Engineer: The target is the Flavobacteriaceae UPF0102 protein OO016_04365: MGDSYLLGKRGEDAAAKFLQEIGYEIIGRNYRYMKAEIDLIARKGDTLAIVEVKTRTGTPLEKVLDAIHRRKIERLLQAADHFIVSNQLQVNARFDIIWITRDRKGFKLDHIENAFYHF

The starting nanobody, numbered sequentially along its chain, is: QLQLVESGGGLVQPGGSLRLSCEASGFTIIFSLMYWYRQAPGKQRELVAIIFSIRFIFYADSVKGRFTISRDNAKNTVYLQMNSLRPEDTAIYYCAKPDDDGDLRKKYWGKGTPVTVSS

Predicted structure:
Amino acid sequence: MGDSYLLGKRGEDAAAKFLQEIGYEIIGRNYRYMKAEIDLIARKGDTLAIVEVKTRTGTPLEKVLDAIHRRKIERLLQAADHFIVSNQLQVNARFDIIWITRDRKGFKLDHIENAFYHF
Amino acid sequence: QLQLVESGGGLVQPGGSLRLSCEASGFTIIFSLMYWYRQAPGKQRELVAIIFSIRFIFYADSVKGRFTISRDNAKNTVYLQMNSLRPEDTAIYYCAKPDDDGDLRKKYWGKGTPVTVSS
Repeated sequence: MGDSYLLGKRGEDAAAKFLQEIGYEIIGRNYRYMKAEIDLIARKGDTLAIVEVKTRTGTPLEKVLDAIHRRKIERLLQAADHFIVSNQLQVNARFDIIWITRDRKGFKLDHIENAFYHF
Repeated sequence: QLQLVESGGGLVQPGGSLRLSCEASGFTIIFSLMYWYRQAPGKQRELVAIIFSIRFIFYADSVKGRFTISRDNAKNTVYLQMNSLRPEDTAIYYCAKPDDDGDLRKKYWGKGTPVTVSS
């Protein structure tokens, strides 16, 4: 339990750093609304990325998508709408997955933009 | 009982416009991902657009700038405004939502509304 939490936290930090390196500003982390928690909220220009971070070993992307329940996605999108309105942002929002695989060389990171296209 | 009923299809000349409607019953669209798909003769169904809210909208590249997805929460209805129609837009258009059984790739489909764009 604690090891999974610590691994997830390191994955979120790696994802945030990656997004910053490619030009995003991190404007929210672990944002909670109702029964949802958004891992990262990142902005680049007029695009707002709502980011779910997944850390798995050896798991195909298709299984990662299967592990994301429909009701979780819809709750995340509702929380994102609340964040945007509450902060009076003028953005076009996007749901992304950052999938992090740990191997012997360290982290391998895949950034899947517009992931709700797959649902 | 859950139902999606599409309407508004028909014959139109190239460059013309049509507005499709998808009236939902048995559930509320407010917190659901809602989809438009289309299927041309001899082809697989393809995604056209997704809406969760005015801030979470996706369009396939082939329709960007010409089609607009929207919804009316009070009428529990999703719309697809189709402008600058082309012969390649000829298809049966389907409204969809995620299936409730937990498989995110499964959709509940409406019956479809045919659209023909011809000279």

Analyst: All structures and outcomes here are computed predictions, untested by experiment.

Engineer: Could Phe52 to Ile in CDR2 give the binder a tighter hold?

Analyst: No, the predicted hold is looser. Phe52 lies against the target's helical Glu74, Leu77 and Gln78, whereas the Ile design cannot be placed reliably. The broad ring may help seat the binder.

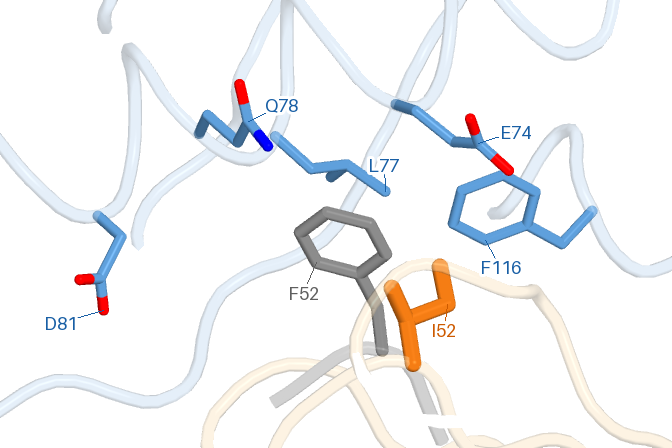
Binder Phe52 to Ile near target Glu74, Leu77 and Gln78, with the old side chain gray, the new one orange and target residues blue. Only one of the repeated predictions is pictured each time, with dashes for its possible hydrogen bonds; the text counts only contacts that most of the models share.

Engineer: True or false: Phe56 to Ile in CDR2 would boost affinity.

Analyst: True, predicted affinity rises, and Ile56 carries forward. It keeps target Leu77 and Ala93 but gives up the ring's other contacts. Binder Arg55 gains a salt bridge to target Asp81 and contact with Val85, so the smaller side chain may let the loop settle better.

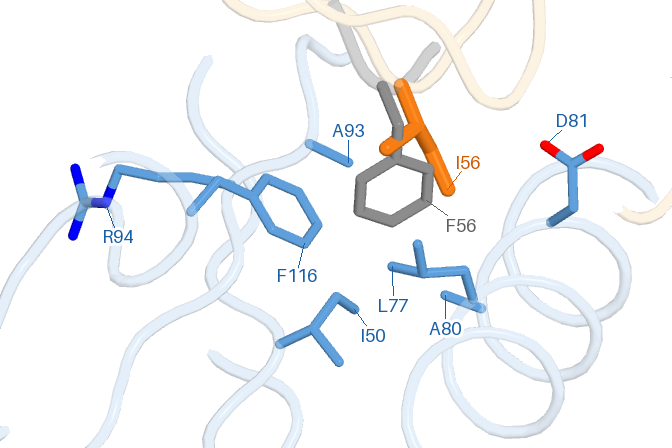
Binder Phe56 to Ile near target Leu77, Asp81 and Ala93.

Engineer: Do Pro98 to Phe and Lys107 to Tyr in CDR3 improve on the best design so far?

Analyst: No, predicted affinity is about equal, so neither stays. Both rings meet target Phe119, but CDR3 loses hydrogen bonds and a salt bridge to target Arg70. Gains and losses may cancel.

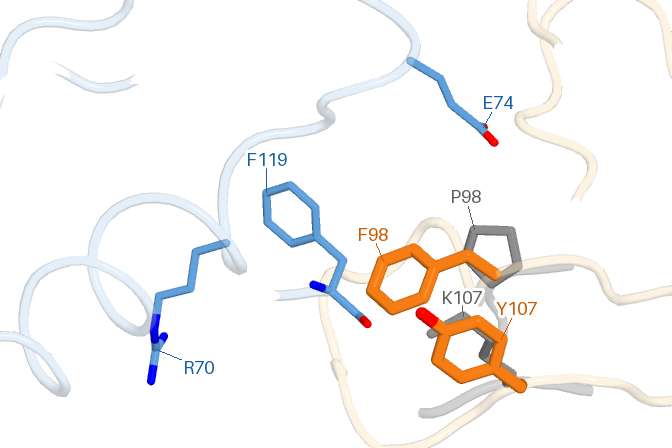
Binder Pro98 to Phe and Lys107 to Tyr near target Arg70, Glu74 and Phe119.

Engineer: Could Ser32 to Lys in CDR1 tighten the hold?

Analyst: Yes, the modelled hold is tighter, and Lys32 stays. Both residues only graze target Glu74, so contacts don't explain the gain. Longer-range attraction to that acid is one possibility.

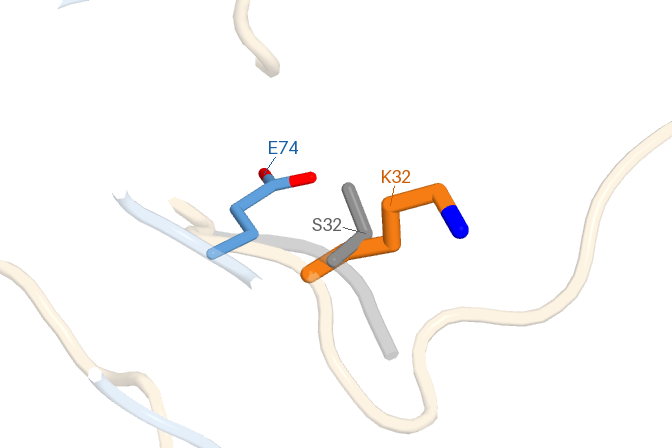
Binder Ser32 to Lys near target Glu74.

Engineer: True or false: Lys32 to Tyr, with Leu104 to Pro in CDR3, would raise affinity.

Analyst: False; predicted affinity falls sharply. Tyr32 still only skims target Glu74, while Pro104 trades leucine's contacts with target Ile73 and Phe119 for a backbone hydrogen bond to Arg70. Lost charge or a stiffened loop could be responsible.

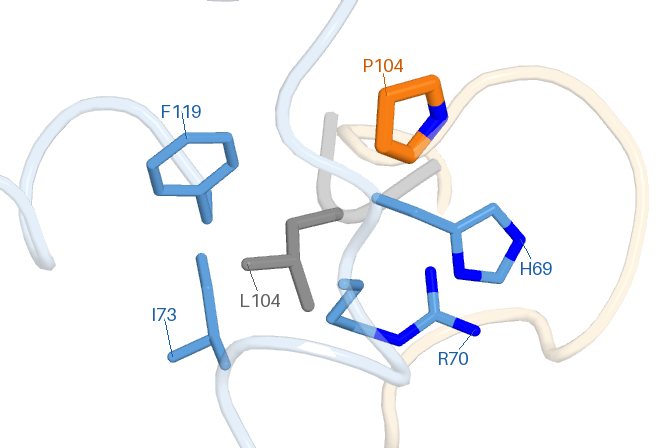
Binder Leu104 to Pro near target Arg70, Ile73 and Phe119.

Engineer: Do Leu33 to Phe in CDR1 and Asp103 to Thr in CDR3 give better affinity?

Analyst: No, computed affinity is poorer. Phe33 adds contact with target Ile73 but loses the backbone hydrogen bond to Glu74. Binder Asp103 only brushes target His69, and Thr has no stable partner. This design alone cannot separate their effects.

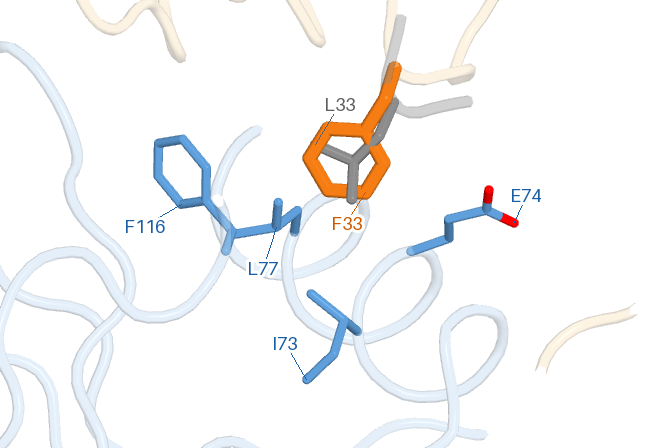
Binder Leu33 to Phe near target Ile73, Glu74, Leu77 and Phe116.

Engineer: Could Tyr35 to Val in CDR1 and Ile50 to Pro in CDR2 strengthen the hold?

Analyst: No, the predicted hold stays similar, and neither is kept. Val35 loses a marginal contact with target Phe119, while Pro50 meets target Phe116 as Ile does. Added packing elsewhere may offset losses that include binder Arg55's backbone bond to target Ala93.

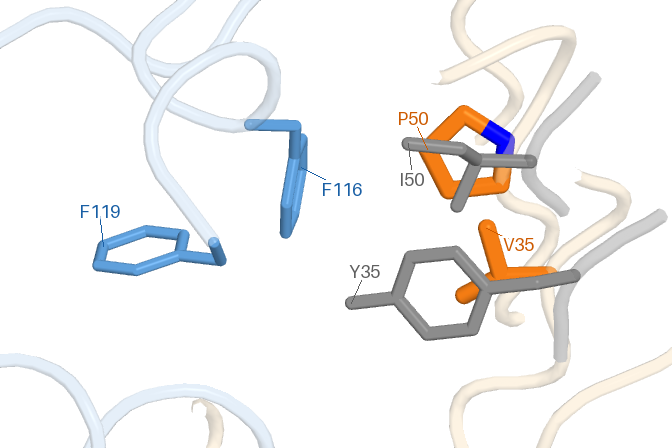
Binder Ile50 to Pro and Tyr35 to Val near target Phe116 and Phe119.

Engineer: True or false: Leu104 to Phe would boost affinity.

Analyst: False; predicted affinity stays level, so Leu remains. The ring keeps target Phe119 and exchanges Ile73 for Asp66 and Arg70, apparently an even trade.

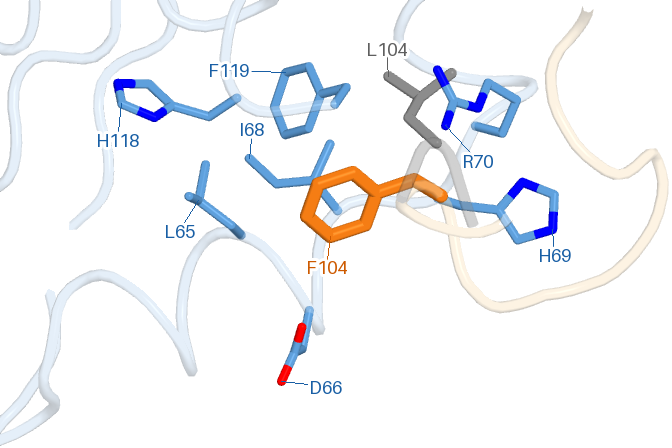
Binder Leu104 to Phe near target Asp66, Arg70 and Phe119.

Engineer: Do Phe31 to Asn in CDR1 and Ile54 to Glu in CDR2 beat the best design so far?

Analyst: Yes, predicted affinity is better, and both carry forward. Position 31 touches target Gln78 either way, and position 54 has no lasting contact before or after. Binder Ile56 now reaches target Asp81, suggesting an indirect effect.

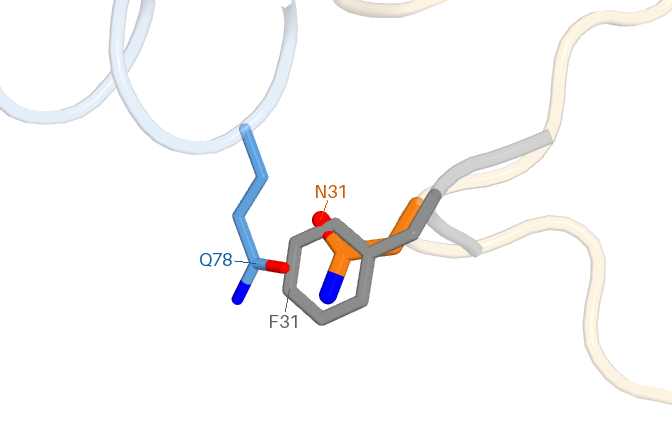
Binder Phe31 to Asn near target Gln78.

Engineer: Could Leu104 to Gly give a tighter hold?

Analyst: No, the modelled hold is similar, and Leu stays. Leucine touches target Arg70, Ile73 and Phe119, while glycine scarcely reaches Arg70. That packing seems to add little overall.

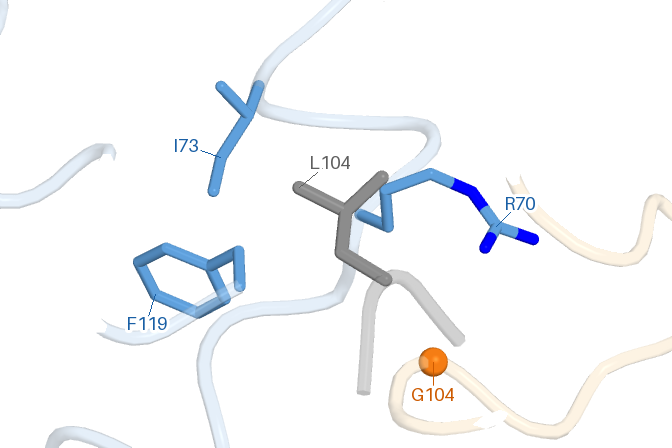
Binder Leu104 to Gly near target Arg70, Ile73 and Phe119.

Engineer: True or false: Lys106 to Ala in CDR3 would increase affinity.

Analyst: False; predicted affinity drops. Neither residue makes a persistent target contact, but neighboring binder Arg105 loses its salt bridge to target Asp66, and binder Phe58 leaves target Asn114. Lys106 may support the loop's position.

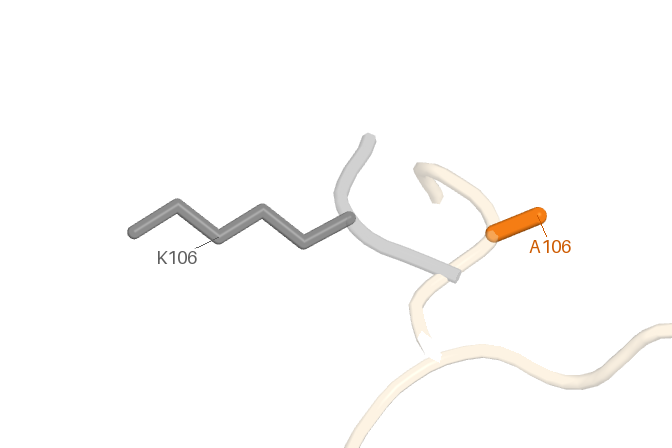
Binder Lys106 to Ala, with the old binder overlaid on the new pose and no target residue close enough to draw.

Engineer: Does Leu33 to Tyr give better affinity than the best design so far?

Analyst: No, expected affinity is poorer. Tyr reaches target Arg70 and Ile73, abandoning Leu77, Phe116 and the backbone hydrogen bond to Glu74. It may be too large for leucine's hydrophobic niche.

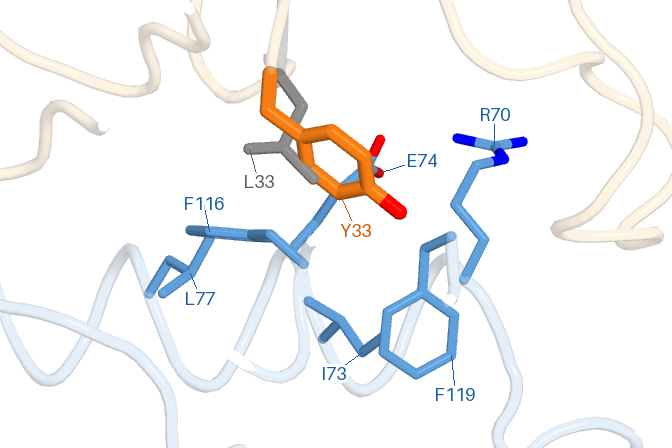
Binder Leu33 to Tyr near target Arg70, Ile73, Glu74, Leu77 and Phe116.

Engineer: Could changing Asn31 back to Phe tighten the hold?

Analyst: No, the predicted hold is similar, so Asn stays. Both rest against target Gln78. This points to Glu54 as the likelier source of the earlier paired gain, though no direct contact explains it.

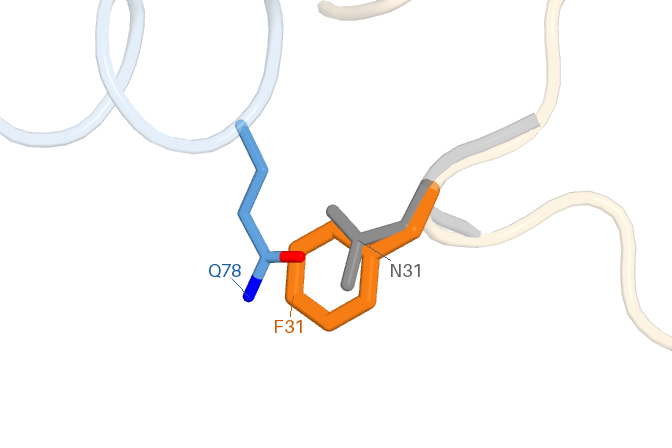
Binder Asn31 to Phe near target Gln78.

Engineer: True or false: Phe52 to Ser, with Arg105 to Lys in CDR3, would boost affinity.

Analyst: False; computed affinity falls, and the binder sits differently. Ser52 replaces the ring's helix packing with a hydrogen bond to target Asp81. Lys105 touches target Arg71, losing arginine's salt bridge to Asp66 and hydrogen bond to the His118 backbone. Either substitution could be responsible.

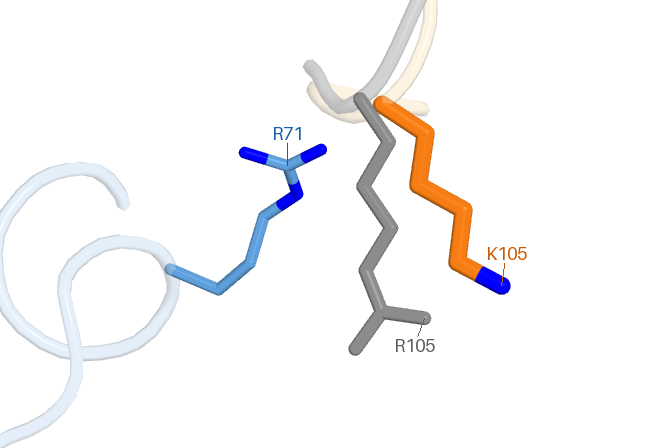
Binder Arg105 to Lys near target Arg71, with the old binder overlaid on the new pose.

Engineer: Does Ser53 to Asp in CDR2 improve affinity?

Analyst: No, predicted affinity is far poorer. Serine hydrogen-bonds to target Asp81, whereas Asp puts a negative charge beside that acid. Repulsion probably compounds the lost bond.

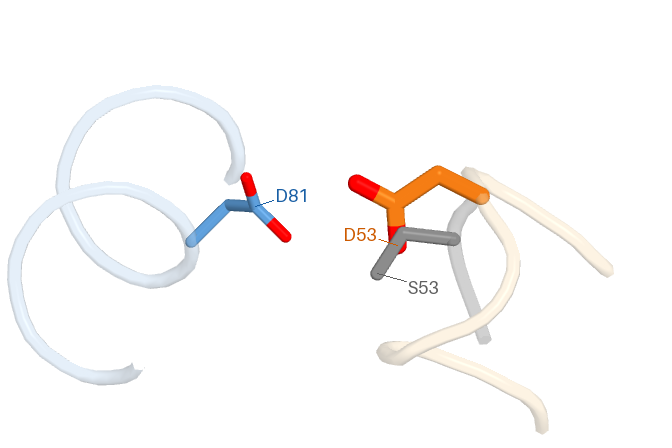
Binder Ser53 to Asp near target Asp81.

Engineer: Could Leu33 to Phe alone give a tighter hold?

Analyst: No, the modelled hold is looser. Phe again reaches target Ile73 and loses the backbone bond to Glu74, while binder Phe52, Ile56 and Phe58 shed contacts. As with Tyr, bulk seems to disturb the fit.

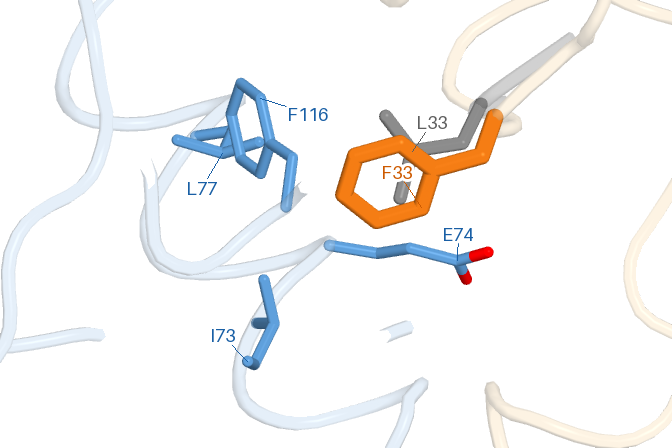
Binder Leu33 to Phe near target Ile73, Glu74, Leu77 and Phe116.

Engineer: True or false: Ile56 to Pro would raise affinity.

Analyst: False; predicted affinity goes down. Pro loses target Leu77 and Asp81 and only grazes Ala93, and binder Leu33 loses its bond to target Glu74. Proline's constrained backbone may reshape CDR2.

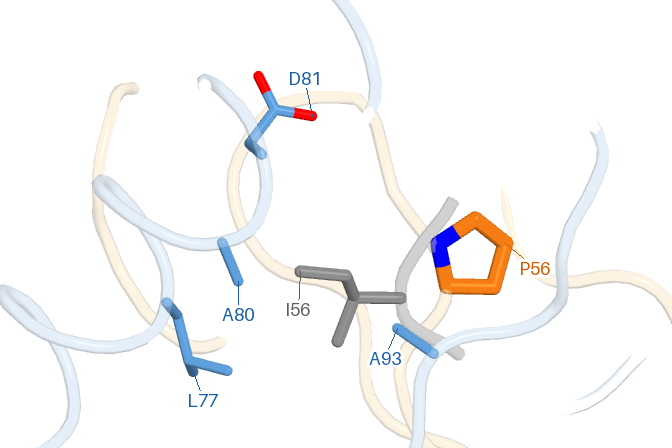
Binder Ile56 to Pro near target Leu77, Asp81 and Ala93.

Engineer: Which design ranks highest overall?

Analyst: The one combining Phe31 to Asn, Ser32 to Lys, Ile54 to Glu and Phe56 to Ile. It is predicted to bind far better than the start, with a confidently modelled interface: QLQLVESGGGLVQPGGSLRLSCEASGFTIINKLMYWYRQAPGKQRELVAIIFSERIIFYADSVKGRFTISRDNAKNTVYLQMNSLRPEDTAIYYCAKPDDDGDLRKKYWGKGTPVTVSS

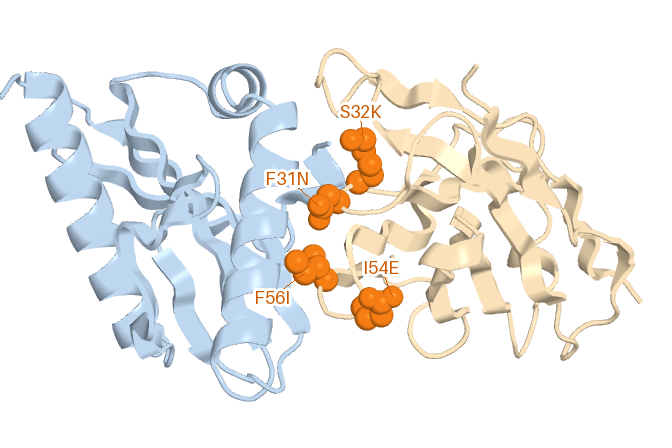
The final complex, with the target pale blue, the binder pale orange and the substituted side chains as orange spheres.

Engineer: What does this target want from a binder?

Analyst: The predictions favor well-fitted hydrophobic side chains around target Leu77: leucine at binder position 33, a phenyl ring at 52 and isoleucine at 56. Target Asp81 suits a neutral hydrogen-bond donor at 53 and a positive partner in Arg55. Binder Leu47, Ile50 and Phe58 cover target Phe116 and Tyr117, while binder Arg105 pairs with target Asp66, though their individual contributions are not isolated.

The predictions also favor binder Lys32, Lys106 and probably Glu54, despite little direct contact. Position 31 accepts Asn or Phe, and 104 accepts Leu, Phe or Gly. They disfavor aromatic bulk at 33, removing the ring at 52, proline at 56 and especially an acid at 53.